The starting design is a 112-residue nanobody set against the strands and neighbouring loops of a T9SS type A sorting domain-containing protein from Bacteroidota, of which the target sequence may be a single domain.

Target: MHPYVKKLNATAVDGKLFITWTTHAGFSCQDIHIELSTDSINFTRKGTYFGLCGDTAEKDYSYLIEDPFLNTTNYIRLELGNFGYSYVISEDVIYVENDVIIVPHPVTNESNMIFSNPLREEISASFYNRNGKLIYQISTKEDRISLAEIPKKHGIIVYYLVGEGNLIFRGRLFLE

Starting nanobody: EVQLVESGGGLVQAGGSLRLSCVASGINSNLYIMAWYRQPPGNERDWVATIVGRRTFYADSVKGRFTVSRDNAKNTLYLQMNSLEPEDTATYYCWDYRRNIWGQGTLVTVSS

Folding the sequences together gives this model.
Amino acid sequence: MHPYVKKLNATAVDGKLFITWTTHAGFSCQDIHIELSTDSINFTRKGTYFGLCGDTAEKDYSYLIEDPFLNTTNYIRLELGNFGYSYVISEDVIYVENDVIIVPHPVTNESNMIFSNPLREEISASFYNRNGKLIYQISTKEDRISLAEIPKKHGIIVYYLVGEGNLIFRGRLFLE
Amino acid sequence: EVQLVESGGGLVQAGGSLRLSCVASGINSNLYIMAWYRQPPGNERDWVATIVGRRTFYADSVKGRFTVSRDNAKNTLYLQMNSLEPEDTATYYCWDYRRNIWGQGTLVTVSS
């Protein structure tokens, strides 16, 4: 537990990182720097919260990072001036423009289909075999779909992701 | 030019509810990243809630009691405040992140 940072959270949204933190009461005034890394070793300053003061009560803060490292894990810490660094948290930031990615590839029961859904619309995903038969269907408001429930028997699966305003994405999965 | 005007503040007893409005004028419909802040008497301005697209985020002190929402057709940001406590007494400001523009604020007083 960090003596001055009670909570630190990060949430990816639309290719950005929304950072929140809570300071313990009595934290003295100083600038706080938000730092990001792709390897948890080499950190880059991505934002500064000027003149952050703790007082007689816990306080909640937020900061939006508009330019995180895309399509990778971001490691996040606060640099607290004379009080050193906060603990490190991580958040994957996945943002694909007009496309769908499969991670990991080749497809396994751990694979996810990842796509851009910044407005969190309901997305209906339909999966068809090479003969045009529907073999799996699921809906989500998130930005990813687990492929664990897709039958893995046969080579080519055609998929469609559809949300409000018609078809969003289509493509193929190559299964073993 | 975008201007933000808050309304809906007033005096309310503890346990009560208020709905604040923030009307944006100038530029049609681009309220993608908006926030509510509040400034208690004699204190600094505190973060309350943020909306990014359809995602909402809340300070721990208001989570479960306050709801931020947006009506793009009316260019209006809302803050529904329920189960109000005396500690919620403050001037509430809406904030347009991208333009770095604040409203003039609306006073909420919660009596015990």
């Amino acid at each position: 537990m960090h003596p001055y940072v009670k909570k630190l959270n990060a949430t990816a949204v639309d290719g950005k990182l929304f950072i929140t933190w809570t300071t313990h009461a009595g934290f003295s005034c100083q600038d706080i720097h938000i730092e990001l890394s792709t390897d948890s070793i080499n950190f880059t300053r991505k934002g500064t919260y000027f003149g952050l003061c703790g007082d007689t009560a816990e306080k909640d803060y937020s900061y939006l990072i508009e330019d995180p490292f895309l399509n990778t894990t971001n490691y996040i810490r606060l640099e607290l001036g004379n009080f050193g660094y906060s603990y490190v948290i991580s958040e994957d930031v996945i943002y694909v423009e007009n496309d769908v990615i499969i991670v990991p590839h080749p497809v396994t029961n751990e694979s996810n289909m990842i796509f851009s859904n910044p407005l969190r619309e309901e997305i209906s995903a339909s999966f068809y075999n090479r003969n045009g038969k529907l073999i799996y269907q699921i809906s989500t408001k998130e930005d990813r779909i687990s492929l664990a429930e897709i039958p893995k028997k046969h080579g080519i699966i055609v998929y469609y992701l559809v949300g409000e305003g018609n078809l969003i994405f289509r493509g193929r999965l190559f299964l073993e | 030019e975008v201007q933000l005007v808050e309304s809906g503040g007033g005096l309310v007893q503890a346990g009560g509810s208020l709905r604040l409005s923030c009307v944006a004028s100038g530029i049609n419909s681009n309220l993608y990243i908006m926030a509510w802040y509040r400034q208690p008497p004699g204190n600094e301005r505190d973060w309350v809630a943020t909306i990014v697209g359809r995602r909402t985020f809340y300070a721990d002190s208001v989570k479960g009691r306050f709801t931020v929402s947006r009506d793009n057709a009316k260019n209006t940001l809302y803050l529904q405040m329920n189960s109000l406590e005396p500690e919620d007494t403050a001037t509430y400001y809406c904030w347009d992140y991208r333009r770095n523009i604040w409203g003039q604020g609306t006073l909420v007083t919660v009596s015990s």

Residues are numbered sequentially along each chain, without an antibody scheme. All structures and effects here are computed, coming from comparisons of predicted complexes and not from measurements.

The binder's framework residue Trp47 lies across target Phe18, Thr20, Asp60, Tyr61 and Ser62, while its Asp46 and Asp60 form salt bridges with target Lys59 and Lys7. CDR2 covers target Thr11, Val13 and Phe18 and reaches the loop holding Leu119 and Arg120. CDR1 meets target Asp14, Lys16, Leu64 and Leu119, and CDR3 meets Leu64 and Glu66. Each step is compared with the baseline, the best design up to that point.

The first step is I33A in CDR1, where the isoleucine rests against target Lys16 and Leu64. The mutation is predicted to improve binding and enters the baseline. Ala33 only grazes Leu64, but binder Tyr32 now reaches Lys16, and binder Tyr97 hydrogen-bonds to target Ser62 while leaving Glu66. Removing bulk may let the neighbouring residues settle more comfortably.

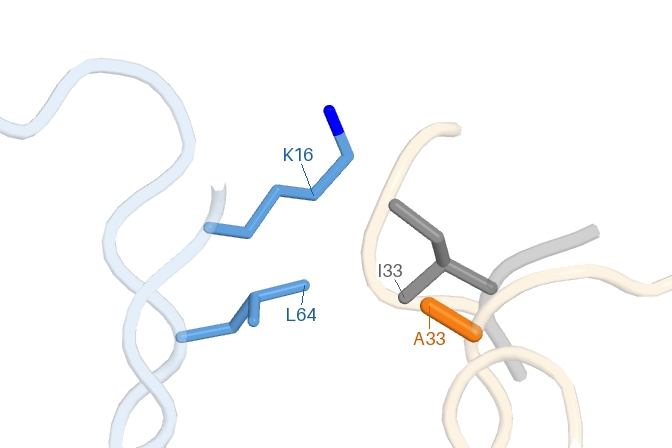
I33A beside target Lys16 and Leu64, with the old side chain gray, the new one orange and target residues blue. Each close-up shows one of several predicted models, with close polar atoms joined by dashes; a bond that most other predictions lack is treated as absent in the text.

Step 2 combines Y32S/F57L. Binder Tyr32 hydrogen-bonds to target Asp14 and leans on Lys16, and Phe57 in CDR2 covers target Thr11, Val13 and Phe18. Predicted binding is sharply reduced, and the model finds no reliable placement for the nanobody. Two aromatic rings go at once, so this step alone cannot say which loss matters.

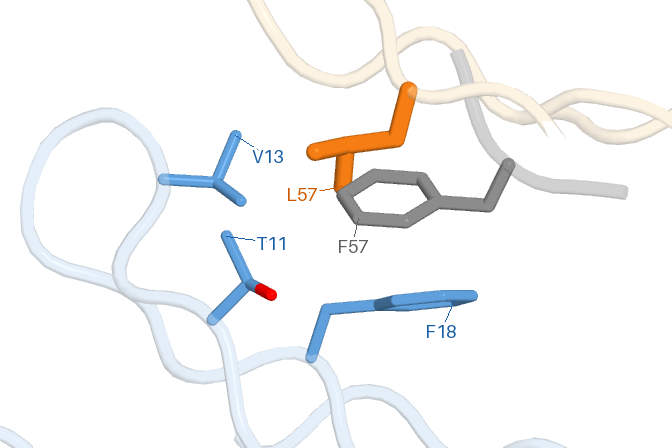
The F57L site with target Thr11, Val13 and Phe18.

Y32M changes only the tyrosine that contacts target Asp14 and Lys16. This variant is predicted to bind worse. Methionine holds no consistent contact with the target, perhaps because it retains much of the bulk without a hydroxyl to offer Asp14.

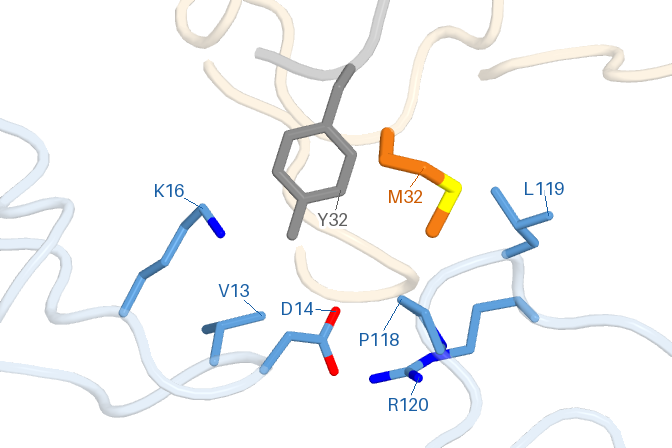
Y32M near target Asp14, Lys16 and Leu119.

Y32K/R54Q alters the same tyrosine together with CDR2 Arg54, which lies along target Leu119 and Arg120 and hydrogen-bonds to the Arg120 backbone. By the model, the pair is much less likely to bind, and its position on the target becomes uncertain. Lysine could be repelled by target Lys16, and glutamine may be too short to replace the arginine, but the two effects cannot be separated.

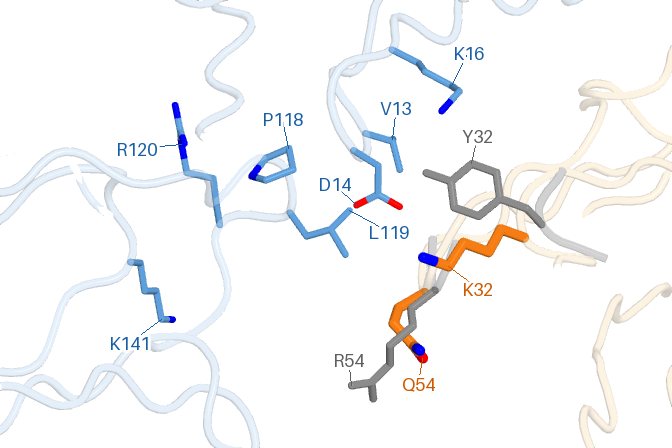
Y32K/R54Q among target Asp14, Lys16, Leu119 and Arg120.

Step 5 is A33T/V52A. Binder Ala33 brushes target Leu64, and Val52 in CDR2 sits on Val13 and Leu64. Predicted affinity decreases steeply, with no dependable complex to inspect. Shrinking the valine may uncover hydrophobic surface, and threonine brings a polar group close to the leucine. Either or both could be responsible.

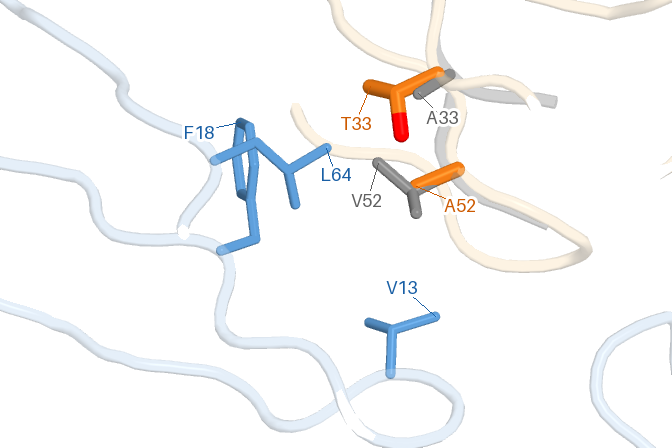
A33T/V52A laid onto the baseline's pose, with target Val13, Phe18 and Leu64.

F57L is next made by itself, replacing the ring that spans target Thr11, Val13 and Phe18. It is predicted to impair binding severely, leaving no convincing pose. This mutation is therefore enough to account for step 2, and the effect of serine at position 32 remains unknown. Leucine is hydrophobic too, so the patch probably needs the reach and flat face of a ring.

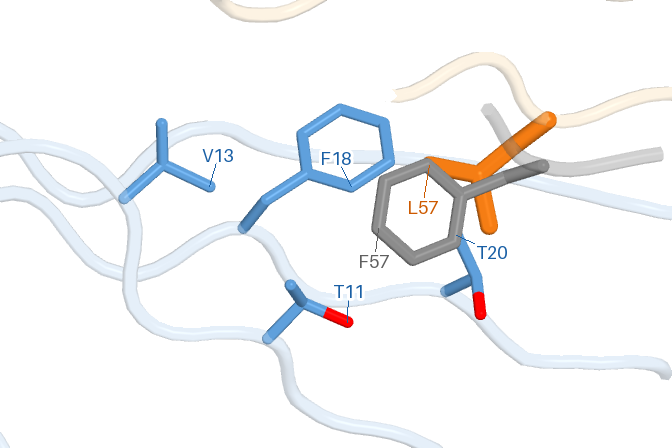
F57L facing target Thr11, Val13, Phe18 and Thr20.

F57Y adds a hydroxyl to that same ring over target Thr11, Val13 and Phe18. The design is predicted to bind far worse and cannot be placed with confidence. Aromatic character alone is not enough. A close-fitting, largely nonpolar site would explain both substitutions, with leucine filling it poorly and tyrosine's hydroxyl finding no room or partner.

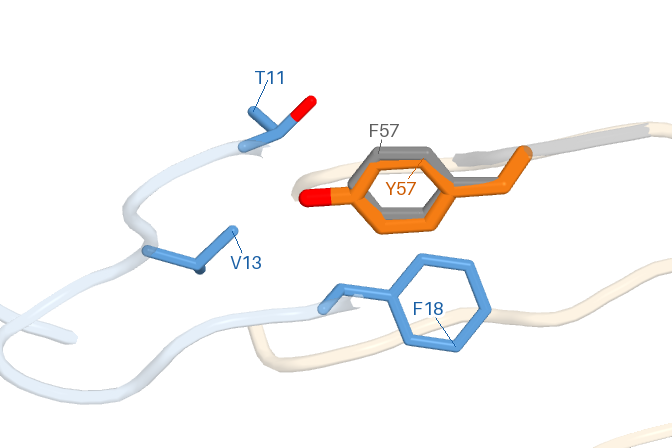
F57Y laid onto the baseline's pose, with target Thr11, Val13 and Phe18.

In step 8, V52L enlarges the binder valine that touches target Val13 and Leu64. Predicted binding is essentially unchanged, and the baseline keeps valine. Leucine preserves those contacts and adds target Phe18, while binder Tyr32 slips off Lys16. The site appears to have room for a larger aliphatic side chain without rewarding it.

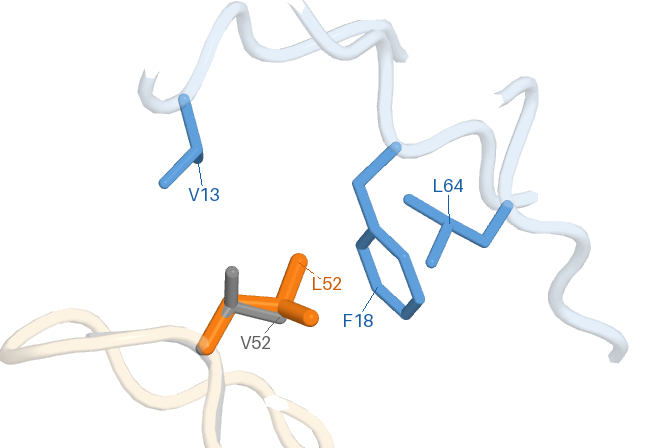
V52L with target Val13, Phe18 and Leu64, the earlier binder laid onto the new pose.

Y97Q moves to CDR3, where the tyrosine hydrogen-bonds to target Ser62 and rests on Leu64. Predicted affinity increases greatly, and the mutation joins I33A in the baseline. Gln97 lies against target Tyr63 and Leu64 and hydrogen-bonds to the Leu64 backbone.

The framework contacts shift as well. Binder Tyr37 now bonds to the side chain and backbone of target Ser62, and binder Glu44 makes a backbone hydrogen bond with target Asp55. Binder Asp46 loses its salt bridge to Lys59, and the Asp60 residues of the two chains give up both a hydrogen bond and their like-charge proximity. The slimmer amide probably suits the exposed backbone of this strand and lets the framework reseat along it.

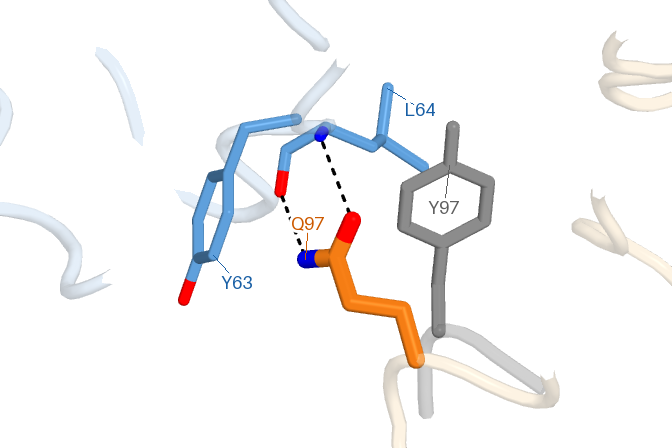
Y97Q with target Tyr63 and Leu64, the earlier binder laid onto the new pose.

Y32G removes the CDR1 side chain that still engages target Asp14 and Lys16. Predicted binding stays about level, so tyrosine is retained. Gly32 makes only glancing contact with target Leu64 and Glu66, while binder Ala33 settles onto Leu64 and Thr50 gains a hydrogen bond to Ser62. These adjustments may offset the loss. The Asp14 bond is thus dispensable here, although methionine was costly on the earlier baseline, and the difference could lie in either the side chain or the background.

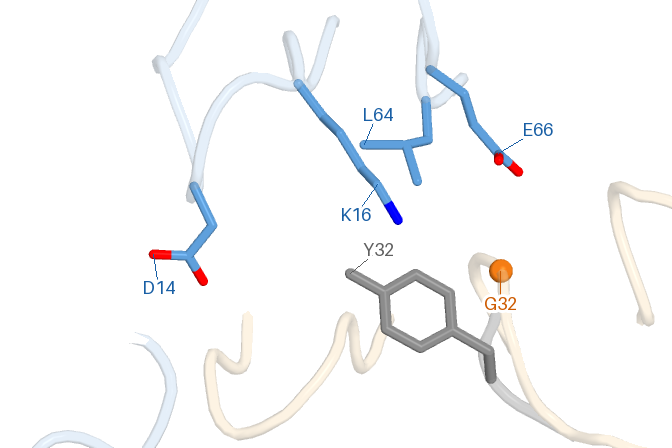
Y32G near target Asp14, Lys16, Leu64 and Glu66.

Step 11, Q97A, trims the glutamine that contacts target Tyr63 and Leu64 and bonds to the latter's backbone. Predicted binding is heavily reduced, and no trustworthy pose remains. The benefit of Y97Q is therefore unlikely to come just from removing bulk. Glutamine and tyrosine can both reach the strand and hydrogen-bond to it, which alanine's methyl group cannot do.

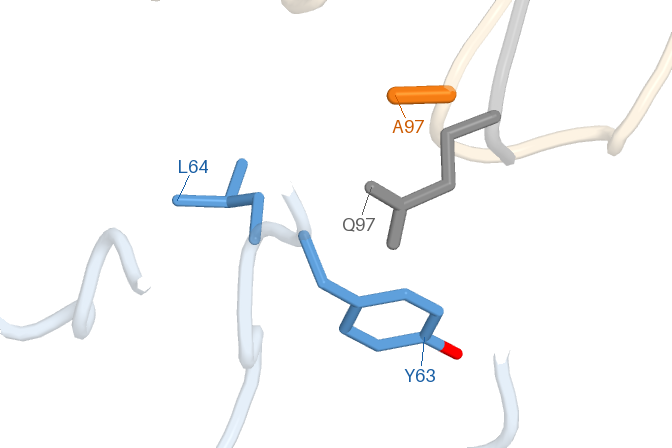
Q97A laid onto the baseline's pose, with target Tyr63 and Leu64.

N28T/L31D changes two CDR1 residues, neither in regular contact with the target. The pair is predicted to bind better, and both are carried forward. The new residues also stay clear of the target, but binder Ala33 rests more fully on Leu64, and binder Arg98 moves away from the like-charged Lys16 and loses some contact with Glu66. The contacts do not clearly explain the gain. A change in loop shape or local charge is possible, and neither mutation can be credited alone.

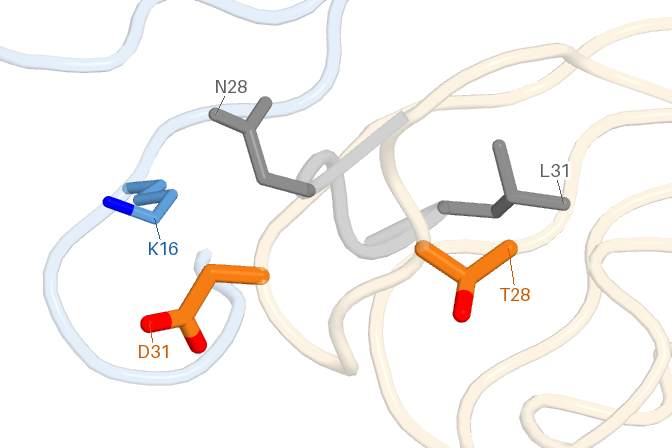
N28T/L31D with target Lys16, the earlier binder laid onto the new pose.

In A33W/F57V, the binder alanine on target Leu64 grows while the phenylalanine on Thr11, Val13 and Phe18 shrinks. The model finds this variant far less likely to bind and gives it no settled position. Given the other substitutions at position 57, valine could be sufficient cause. Tryptophan may also crowd Leu64, but it is not tested alone.

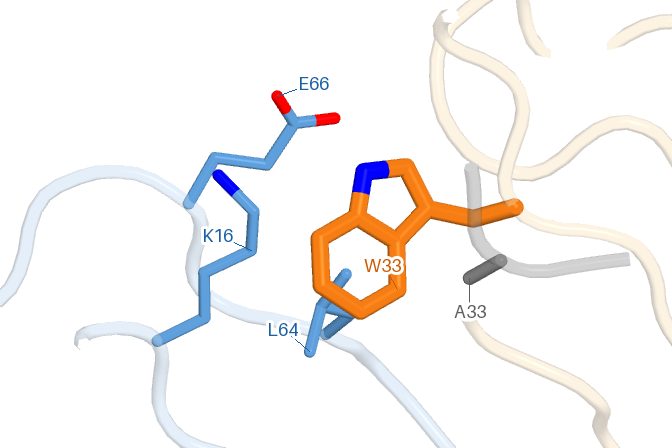
The A33W site laid onto the baseline's pose, with target Lys16, Leu64 and Glu66.

A33V makes a smaller addition to the alanine that touches target Leu64. There is no appreciable change in predicted binding, and alanine stays. Valine keeps the Leu64 contact, so a little extra bulk seems to fit. Binder Arg98 returns to the vicinity of target Lys16 without evident net cost, which weakens the case that their separation drove step 12.

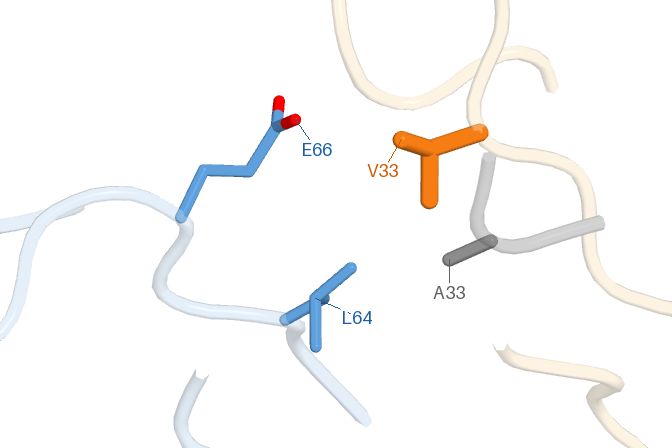
A33V beside target Leu64 and Glu66.

Step 15 is T50S in CDR2, where the threonine touches target Phe18 and hydrogen-bonds to Ser62. Predicted affinity is about the same, and the baseline stands. Serine stays on Phe18 but drops the hydrogen bond. Binder Ala33 also loses contact with Leu64, and binder Asn43 its bond to target Lys59, suggesting that none of these interactions is critical.

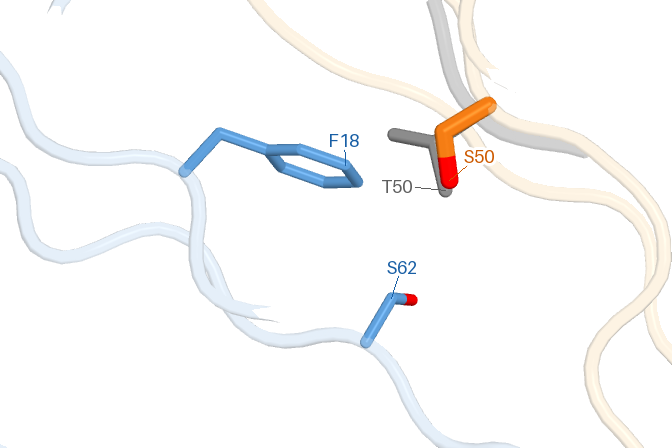
T50S with target Phe18 and Ser62.

R55I replaces the CDR2 arginine that lies on target Val13, close to the like-charged Arg120. The mutation is predicted to impair binding greatly, and the model no longer places the nanobody reliably. The contacts offer no clear explanation, since isoleucine should remove repulsion and suit a valine. Arginine's long, flexible chain may be needed for reach, or a branched residue may distort the loop.

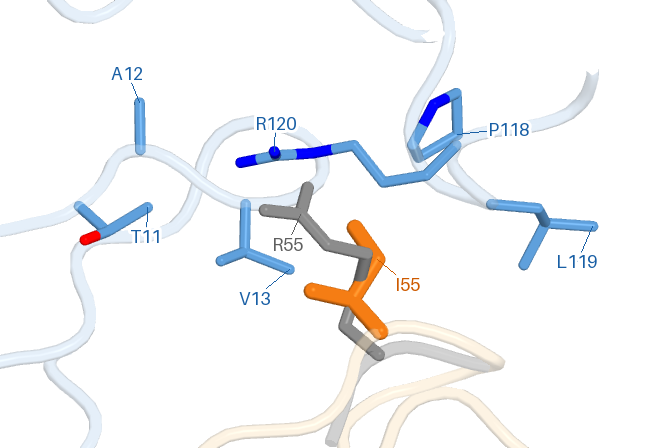
R55I near target Thr11, Val13, Leu119 and Arg120.

The best design overall is N28T/L31D/I33A/Y97Q. It is predicted to bind far better than the starting nanobody, and its interface is modelled with confidence.

Final nanobody: EVQLVESGGGLVQAGGSLRLSCVASGITSNDYAMAWYRQPPGNERDWVATIVGRRTFYADSVKGRFTVSRDNAKNTLYLQMNSLEPEDTATYYCWDQRRNIWGQGTLVTVSS

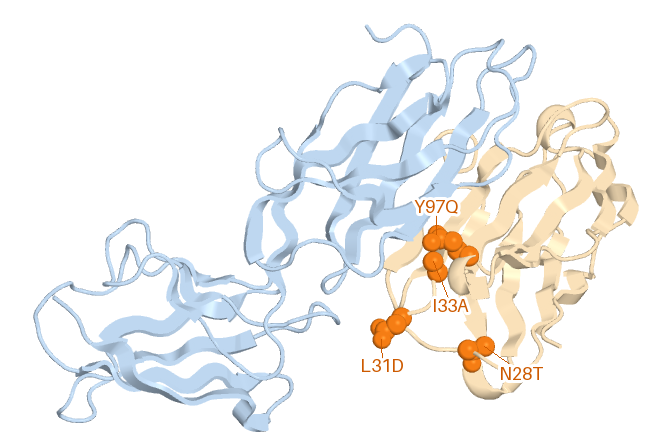
The whole final complex, with the target pale blue, the binder pale orange and the side chains that differ from the start as orange spheres.

On this target, the predictions favor close hydrophobic cover of Val13, Phe18 and Leu64, together with hydrogen bonds along the strand from Asp60 to Leu64. The binder's best-supported needs are phenylalanine at position 57, glutamine at 97 and arginine at 55. Positions 33 and 52 suit aliphatic side chains, alanine or valine at the first and valine or leucine at the second, while 50 accepts threonine or serine. Thr28 and Asp31 are favored as a pair. Binder Tyr37 and Trp47 line the strand, and binder Asp60 and Arg98 form salt bridges with target Lys7 and Glu66, though none of these is tested by mutation.

The predictions argue against shrinking Phe57 or adding a hydroxyl to it, cutting Gln97 back to alanine, and placing isoleucine at 33 or 55. Position 32 tolerates glycine in the Gln97 background but fares worse with methionine in the earlier one. Y32K/R54Q, A33T/V52A and A33W/F57V are disfavored as combinations, with the share of each mutation unresolved.